# Side-chain fit in a minibinder against an archaeal 4VR domain protein

A binding site built from helices and lined with methionine, leucine, isoleucine and phenylalanine poses a problem of shape, since nonpolar side chains offer few directional bonds to guide a partner. The site on the 4-vinyl reductase 4VR domain-containing protein of a Candidatus Bathyarchaeota archaeon was of this kind, with polar and charged residues set among the hydrophobic ones. A binder had to cover the oily surface while accommodating those groups.

Target sequence: MSRWLGKRLAKAFTPIILHNFRTMGSLSRAFYEKYGNEALPIISRVMGEAGVEGAKMARSRLKGEGMRAVGELFKMYEMFDLPVEIMELTDDLIHFRHAPPCPFGLEGSSKELCEAVEAREEKMISTILGEEVDVKVIKCVAAGDEYCEVLCAKRQRKTS

Starting binder sequence: MEDLKEVKKALKKVEEEYKELKDFAKKFNLPPPFSFIFEGFIAFYKVAIKEMKKYIKKLKKEEKKKEKKKKKKKK

Structure prediction before any mutation:
């Protein structure tokens, strides 16, 4: 697909993409606000399944291996006006930021809800890698921070 | 109960969003970067609907338990 045509298609589809991200966030937030912390494991599971299924389709088409393939996937989000700023990228680690506004609409909610919703990215990354990861939410607009910042690293194997 | 009615209403709305999304994705036969994102959305709605249906069953069981307790306490 030509670069010019690809940009046209991305612009045409961006509103429906943002609508569905916002719908996912709005449903999760409403459920959390009604049922409290008991909702969080359910939100994480549902968000995680979304991450797994999207990643399965993407995996065979990404260039590179390990976290570099994750970085390539994140660069694709720029065409939907959802740029991801990669702060650090190694074979074992990706550190990144999302600028406001939150595509899920989580401003003013809570860090706990943000962490539950982050299961989507956690499972997307682990599915691309084929191994477990540890995700740390450093900042989130849901907790009142200016932007979202996440550190994701491969889970270290225990040695005998 | 109000909780049961509210969850059923929300479920119907989520099912409508799911159907609209599936119809849209089928109509346009989206290429890879779009297909990745839409597949994630579709998966979210499928699992969300499943979990909401489970919650509706739980609320119905709780409503029946409350009705039985009310009957036992009446004289």
């Amino acid at each position: 697909m030509s670069r010019w045509l690809g940009k046209r298609l991305a612009k045409a589809f961006t509103p429906i993409i943002l609508h569905n991200f916002r719908t996912m966030g709005s449903l999760s937030r409403a459920f959390y606000e009604k049922y409290g912390n008991e909702a969080l494991p359910i939100i994480s599971r549902v968000m995680g399944e979304a991450g797994v299924e999207g990643a399965k389709m993407a995996r065979s088409r990404l260039k590179g291996e390990g976290m570099r393939a994750v970085g390539e996937l994140f660069k694709m989000y720029e065409m939907f006006d959802l740029p991801v700023e990669i702060m650090e990228l190694t074979d074992d680690l990706i550190h990144f930021r999302h600028a406001p506004p939150c595509p899920f609409g989580l401003e003013g909610s809570s860090k706990e809800l943000c962490e539950a919703v982050e299961a989507r990215e956690e499972k997307m990354i682990s599915t691309i890698l084929g191994e477990e990861v540890d995700v740390k939410v450093i900042k989130c607009v849901a907790a009142g921070d200016e932007y979202c910042e996440v550190l994701c690293a491969k889970r270290q194997r225990k040695t005998s | 109960m109000e909780d049961l009615k509210e969850v059923k209403k929300a479920l119907k709305k989520v099912e409508e969003e799911y159907k609209e999304l599936k119809d849209f994705a089928k109509k346009f036969n989206l290429p890879p970067p779009f297909s990745f994102i839409f597949e994630g959305f579709i998966a979210f709605y499928k699992v969300a609907i499943k979990e909401m249906k489970k919650y509706i069953k739980k609320l119905k069981k709780e409503e029946k338990k409350k009705e039985k307790k009310k009957k036992k306490k009446k004289k």

The 75-residue minibinder met the target with two helices and the loop between them. Each step made one swap in the incumbent, the best design up to that point. All structures and binding effects described here came from computation, not from measurement.

## 1. L to F at position 30

Binder L30, in the loop, rested against target F13. With phenylalanine there, predicted binding was essentially unchanged, and the incumbent stayed. The new ring met the same F13, while binder P33 picked up target M76. Either hydrophobic side chain seemed adequate to cover this spot.

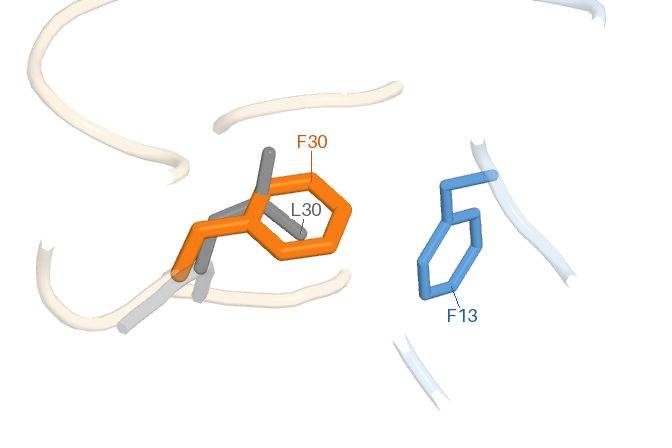
L to F at position 30 beside target F13, with the old side chain in gray, the new one in orange and target residues in blue. Each close-up shows one of several predicted models, with close polar atoms joined by dashes; only those that persist from model to model count as bonds in the text.

## 2. F to M at position 44

On the second helix, binder F44 lay against target M24, L27, V46 and M47. The methionine variant was predicted to bind worse and was dropped. M44 kept M24 and reached A50 but lost the rest, and binder F41 also lost target M24, although some contacts formed elsewhere. A slender, flexible chain probably could not fill the space that the broad ring had occupied.

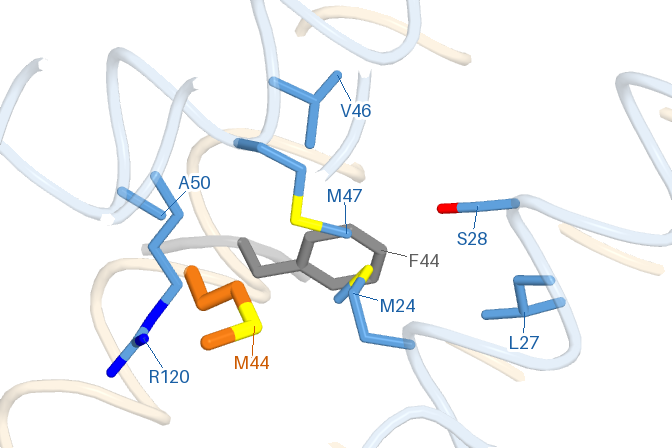
F to M at position 44, among target residues including M24, L27, V46, M47 and A50.

## 3. A to F at position 43

The methyl group of binder A43, also on the second helix, touched target E53. Phenylalanine was predicted to bind worse, so alanine remained. The ring contacted target E49 as well as E53, and binder P33, F36 and Y45 gained contacts too. The likely cost was a bulky nonpolar group crowding carboxylates that prefer to stay hydrated.

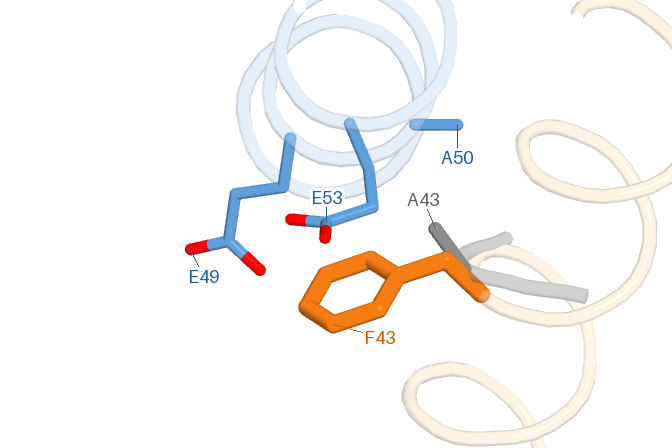
A to F at position 43, with target E49, A50 and E53.

## 4. E to S at position 51

Binder E51, further along that helix, leaned on target I42 and formed a salt bridge with R45. Predicted binding was worse with serine, and the swap was discarded. S51 only grazed target V46, and binder F36 lost target M57. Serine presumably lacked both the charge to pair with the arginine and the length to reach the isoleucine.

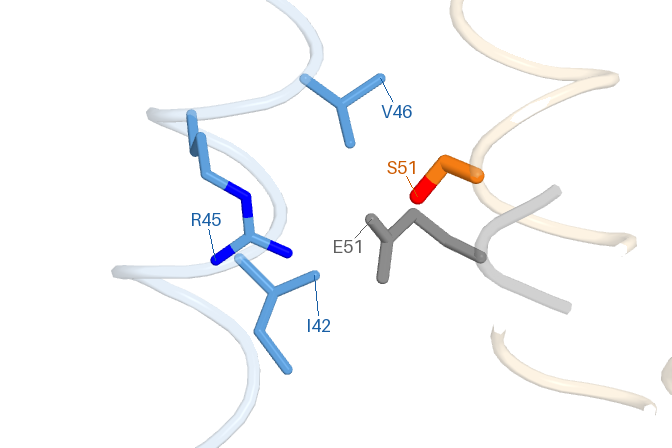
E to S at position 51, with target I42, R45 and V46.

## 5. F to V at position 44

This swap put a short, branched residue in place of the binder ring that contacted target M24, L27, V46 and M47. The variant was predicted to bind far worse and was rejected. It could not be placed on the target with confidence, so its contacts were unknown. Taken with the methionine result, this suggested that the hydrophobic patch needed a large side chain; valine also suits a helix relatively poorly.

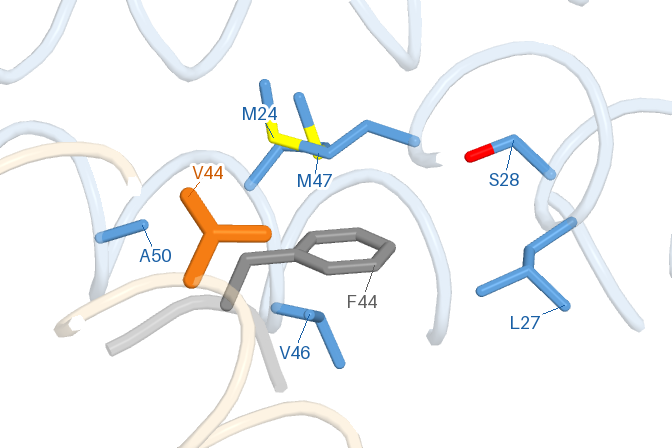
V replacing F at position 44, shown with target M24, L27, S28, V46, M47 and A50.

## 6. S to A at position 35

Binder S35, early in the second helix, made only glancing contact with target M57. Alanine left predicted binding about where it was, and the incumbent was retained. A35 brushed M57 just as lightly, while binder F36 added target M76. The serine hydroxyl apparently contributed little.

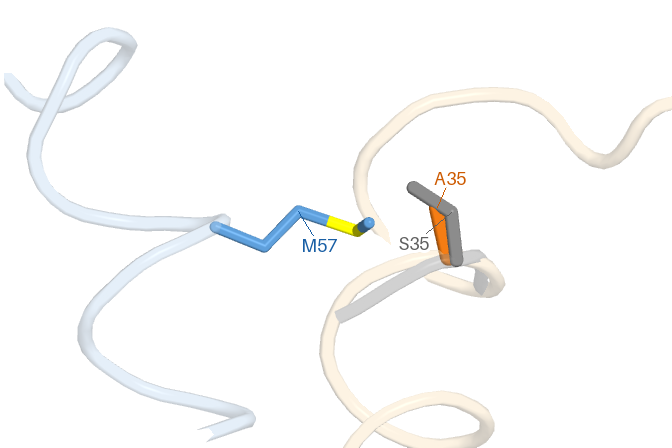
S to A at position 35, near target M57.

## 7. L to F at position 59

Binder L59, late in the second helix, had no persistent contact with the target. The phenylalanine variant was predicted to bind about as well and was not adopted. F59 likewise found no lasting partner, though binder Y55 gained a hydrogen bond to target Y35. The position seemed too peripheral for a ring to matter.

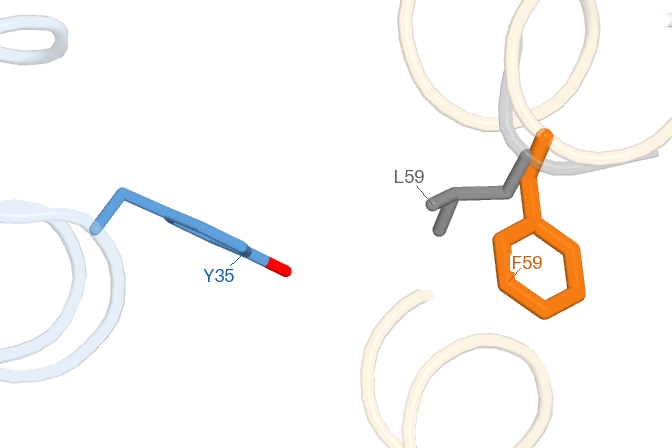
L to F at position 59, with target Y35.

## 8. F to W at position 41

Binder F41 sat in the middle of the interface, against target I17, N20, F21 and M24. Tryptophan was predicted to bind far worse, and F41 was kept. No reliable bound arrangement emerged for the variant. One plausible reading was that the larger indole did not fit this enclosed space and kept the helix from seating.

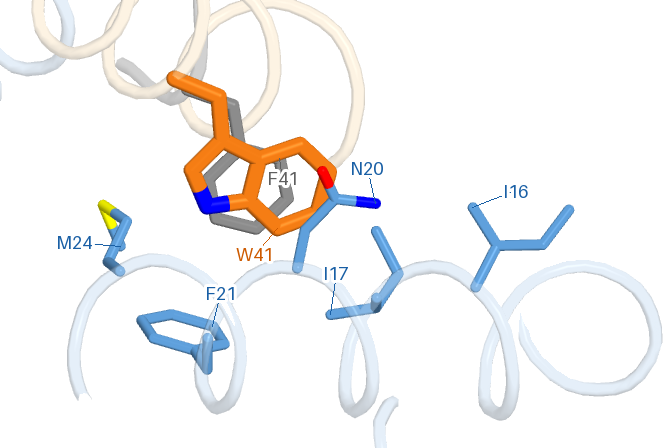
F to W at position 41, with target I16, I17, N20, F21 and M24.

## 9. A to Y at position 43

Here binder A43, the neighbour of target E53, was exchanged for a ring bearing a hydroxyl. The design was predicted to bind worse and was set aside. Y43 lay against target E49 and E53, and binder Y45 added contact with target N20. However, binder V47 lost target E49, and the salt bridge from binder E6 to target K34 disappeared. Since the polar tip did not rescue the ring, bulk was probably the difficulty shared with phenylalanine.

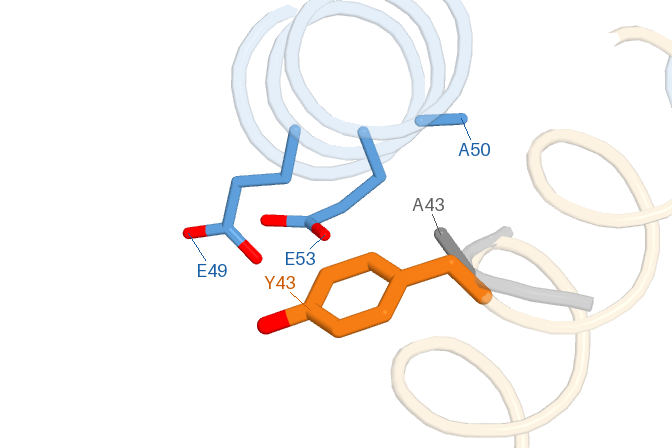
Y replacing A at position 43, beside target E49, A50 and E53.

## 10. L to E at position 59

Binder L59, which had no stable partner on the target, was replaced with a charged residue. The prediction showed no real difference in binding, and leucine stayed. E59 also remained out of steady contact, while binder M52 gained target L27. Tolerance of both a ring and a carboxylate was consistent with a position outside the interface.

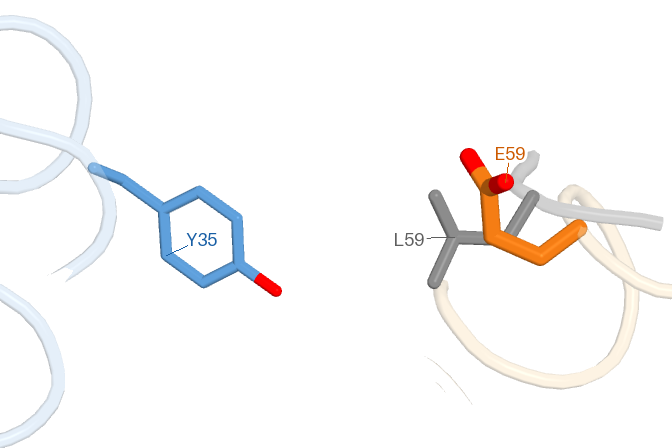
L to E at position 59, with target Y35.

## 11. V to A at position 47

Binder V47, on the second helix, touched target V46 and E49. The alanine variant was predicted to bind better and became the incumbent. A47 kept both partners, and binder P33 gained target M76, but that contact had appeared in steps 1 and 3 without an overall benefit. The contacts therefore did not explain the improvement. Alanine may have allowed a closer approach, or helped through its stronger preference for helices.

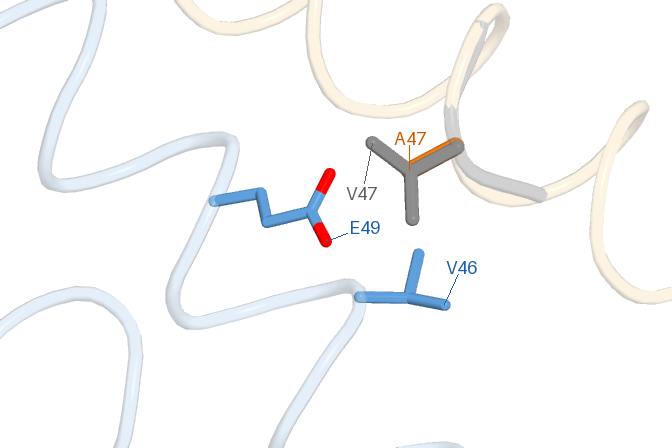
V to A at position 47, with target V46 and E49.

## 12. F to L at position 41

In the new incumbent, binder F41 still contacted target I17, N20, F21 and M24. With leucine, predicted binding held roughly level, and the swap was not carried forward. L41 retained all but I17, and binder I37 lost target F21. Set beside the tryptophan result, this suggested that the site accepted a somewhat smaller hydrophobic residue much more readily than a larger one.

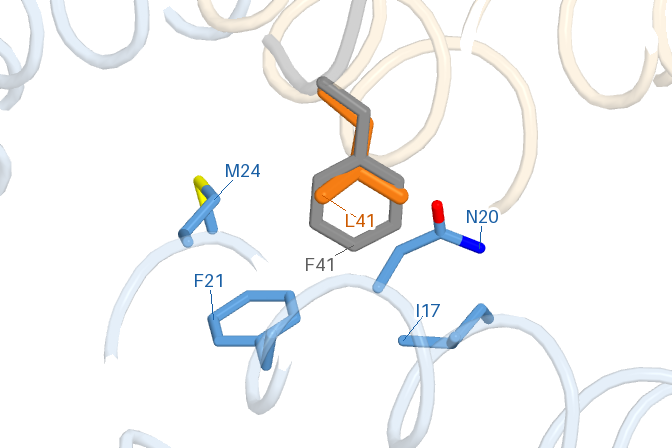
F to L at position 41, with target I17, N20, F21 and M24.

## 13. F to W at position 36

Binder F36, near the start of the second helix, lay against target M57, A58, R61 and M76. Tryptophan was predicted to bind about equally well, leaving the incumbent in place. W36 kept M57 and A58 and exchanged R61 and M76 for L73, while binder I37 lost target F21. There appeared to be room for the indole, but no net advantage.

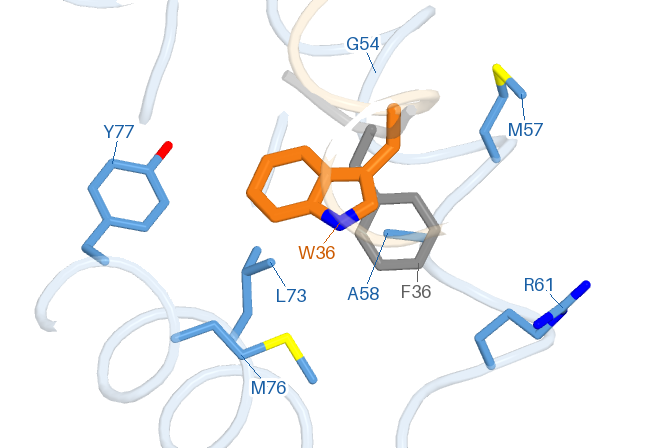
F to W at position 36, among target residues including M57, A58, R61, L73 and M76.

## 14. L to N at position 21

On the first helix, binder L21 only skimmed target N20. With asparagine the design was predicted to bind better, and it took over as incumbent, carrying A47 with it. Binder N21 formed a hydrogen bond to target N20. The gain probably came from giving the target's amide a polar partner, which leucine could not be.

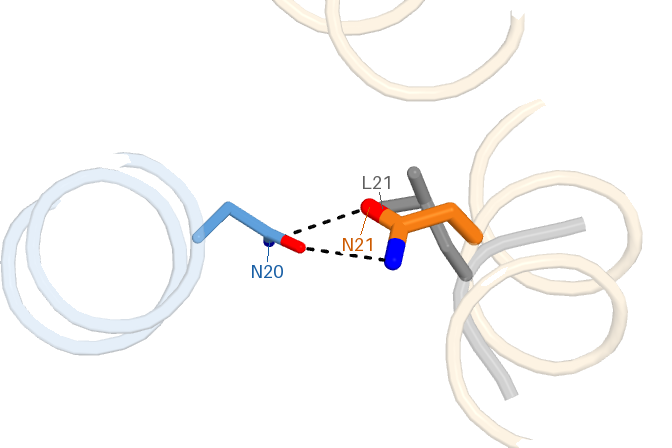
L to N at position 21, next to target N20.

## 15. E to F at position 6

Binder E6, early in the first helix, formed a salt bridge with target K34. The phenylalanine variant was predicted to bind better, and F6 joined A47 and N21 in the incumbent. The ring nestled against target A30, F31, K34 and Y35, and binder A10 gained contact with target F31. Covering this partly aromatic surface was probably worth more than an ion pair exposed to water, especially as binder D3 still paired with the lysine.

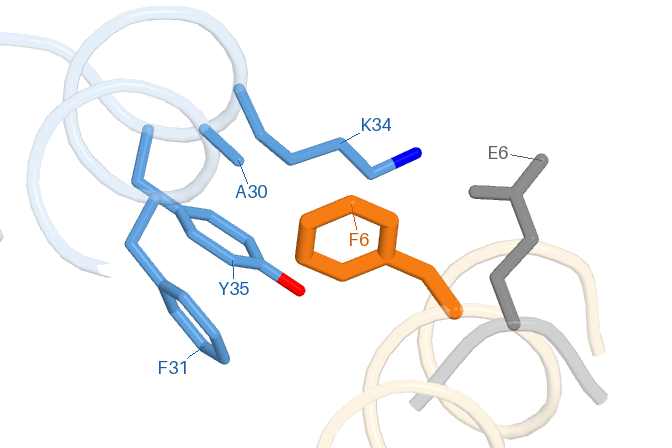
E to F at position 6, with target A30, F31, K34 and Y35.

## 16. F to W at position 36

This swap was repeated in the incumbent that now carried F6 and N21, where binder F36 still touched target M57, A58, R61 and M76. Predicted binding was again much the same, and phenylalanine remained. W36 kept all those partners and added target L62 and L73, while binder P33 lost target F80. The wider reach brought no evident benefit, perhaps because phenylalanine already covered the useful surface.

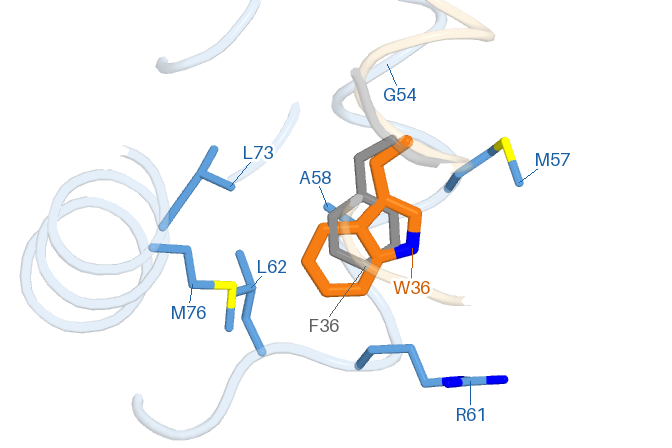
W replacing F at position 36, among target residues including M57, A58, R61, L62, L73 and M76.

## The resulting design

The best design combined three swaps: V to A at position 47, L to N at position 21 and E to F at position 6. It was predicted to bind far better than the starting design, with a confidently modelled interface.

Final binder sequence: MEDLKFVKKALKKVEEEYKENKDFAKKFNLPPPFSFIFEGFIAFYKAAIKEMKKYIKKLKKEEKKKEKKKKKKKK

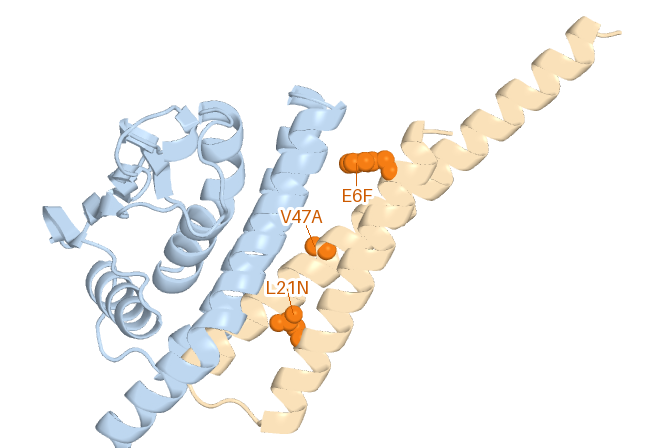
The whole final complex, with the target in pale blue, the binder in pale orange and the side chains that differ from the start as orange spheres.

## What the target asked of a binder

The predictions favored a hydrophobic core on the second helix, sized to each site. Binder position 44 did best with phenylalanine against target M24, L27, V46 and M47. Position 41 accepted phenylalanine or leucine, and position 36 phenylalanine or tryptophan. Binder P33, F34, I37 and F38 extended this core over target F13, I16, I17 and F80, although they were never varied.

Around the core, the predictions favored alanine at binder positions 43 and 47, beside target E53 and E49, and glutamate at 51, facing target R45. On the first helix they favored a hydrogen-bonding amide at 21 for target N20, and an aromatic ring at 6 for the surface around target F31 and Y35. Positions 30, 35 and 59 were indifferent to the swaps tried.

The changes to avoid, on these predictions, were a smaller side chain at 44, tryptophan at 41, an aromatic ring at 43, and shortening the glutamate at 51 to a neutral serine.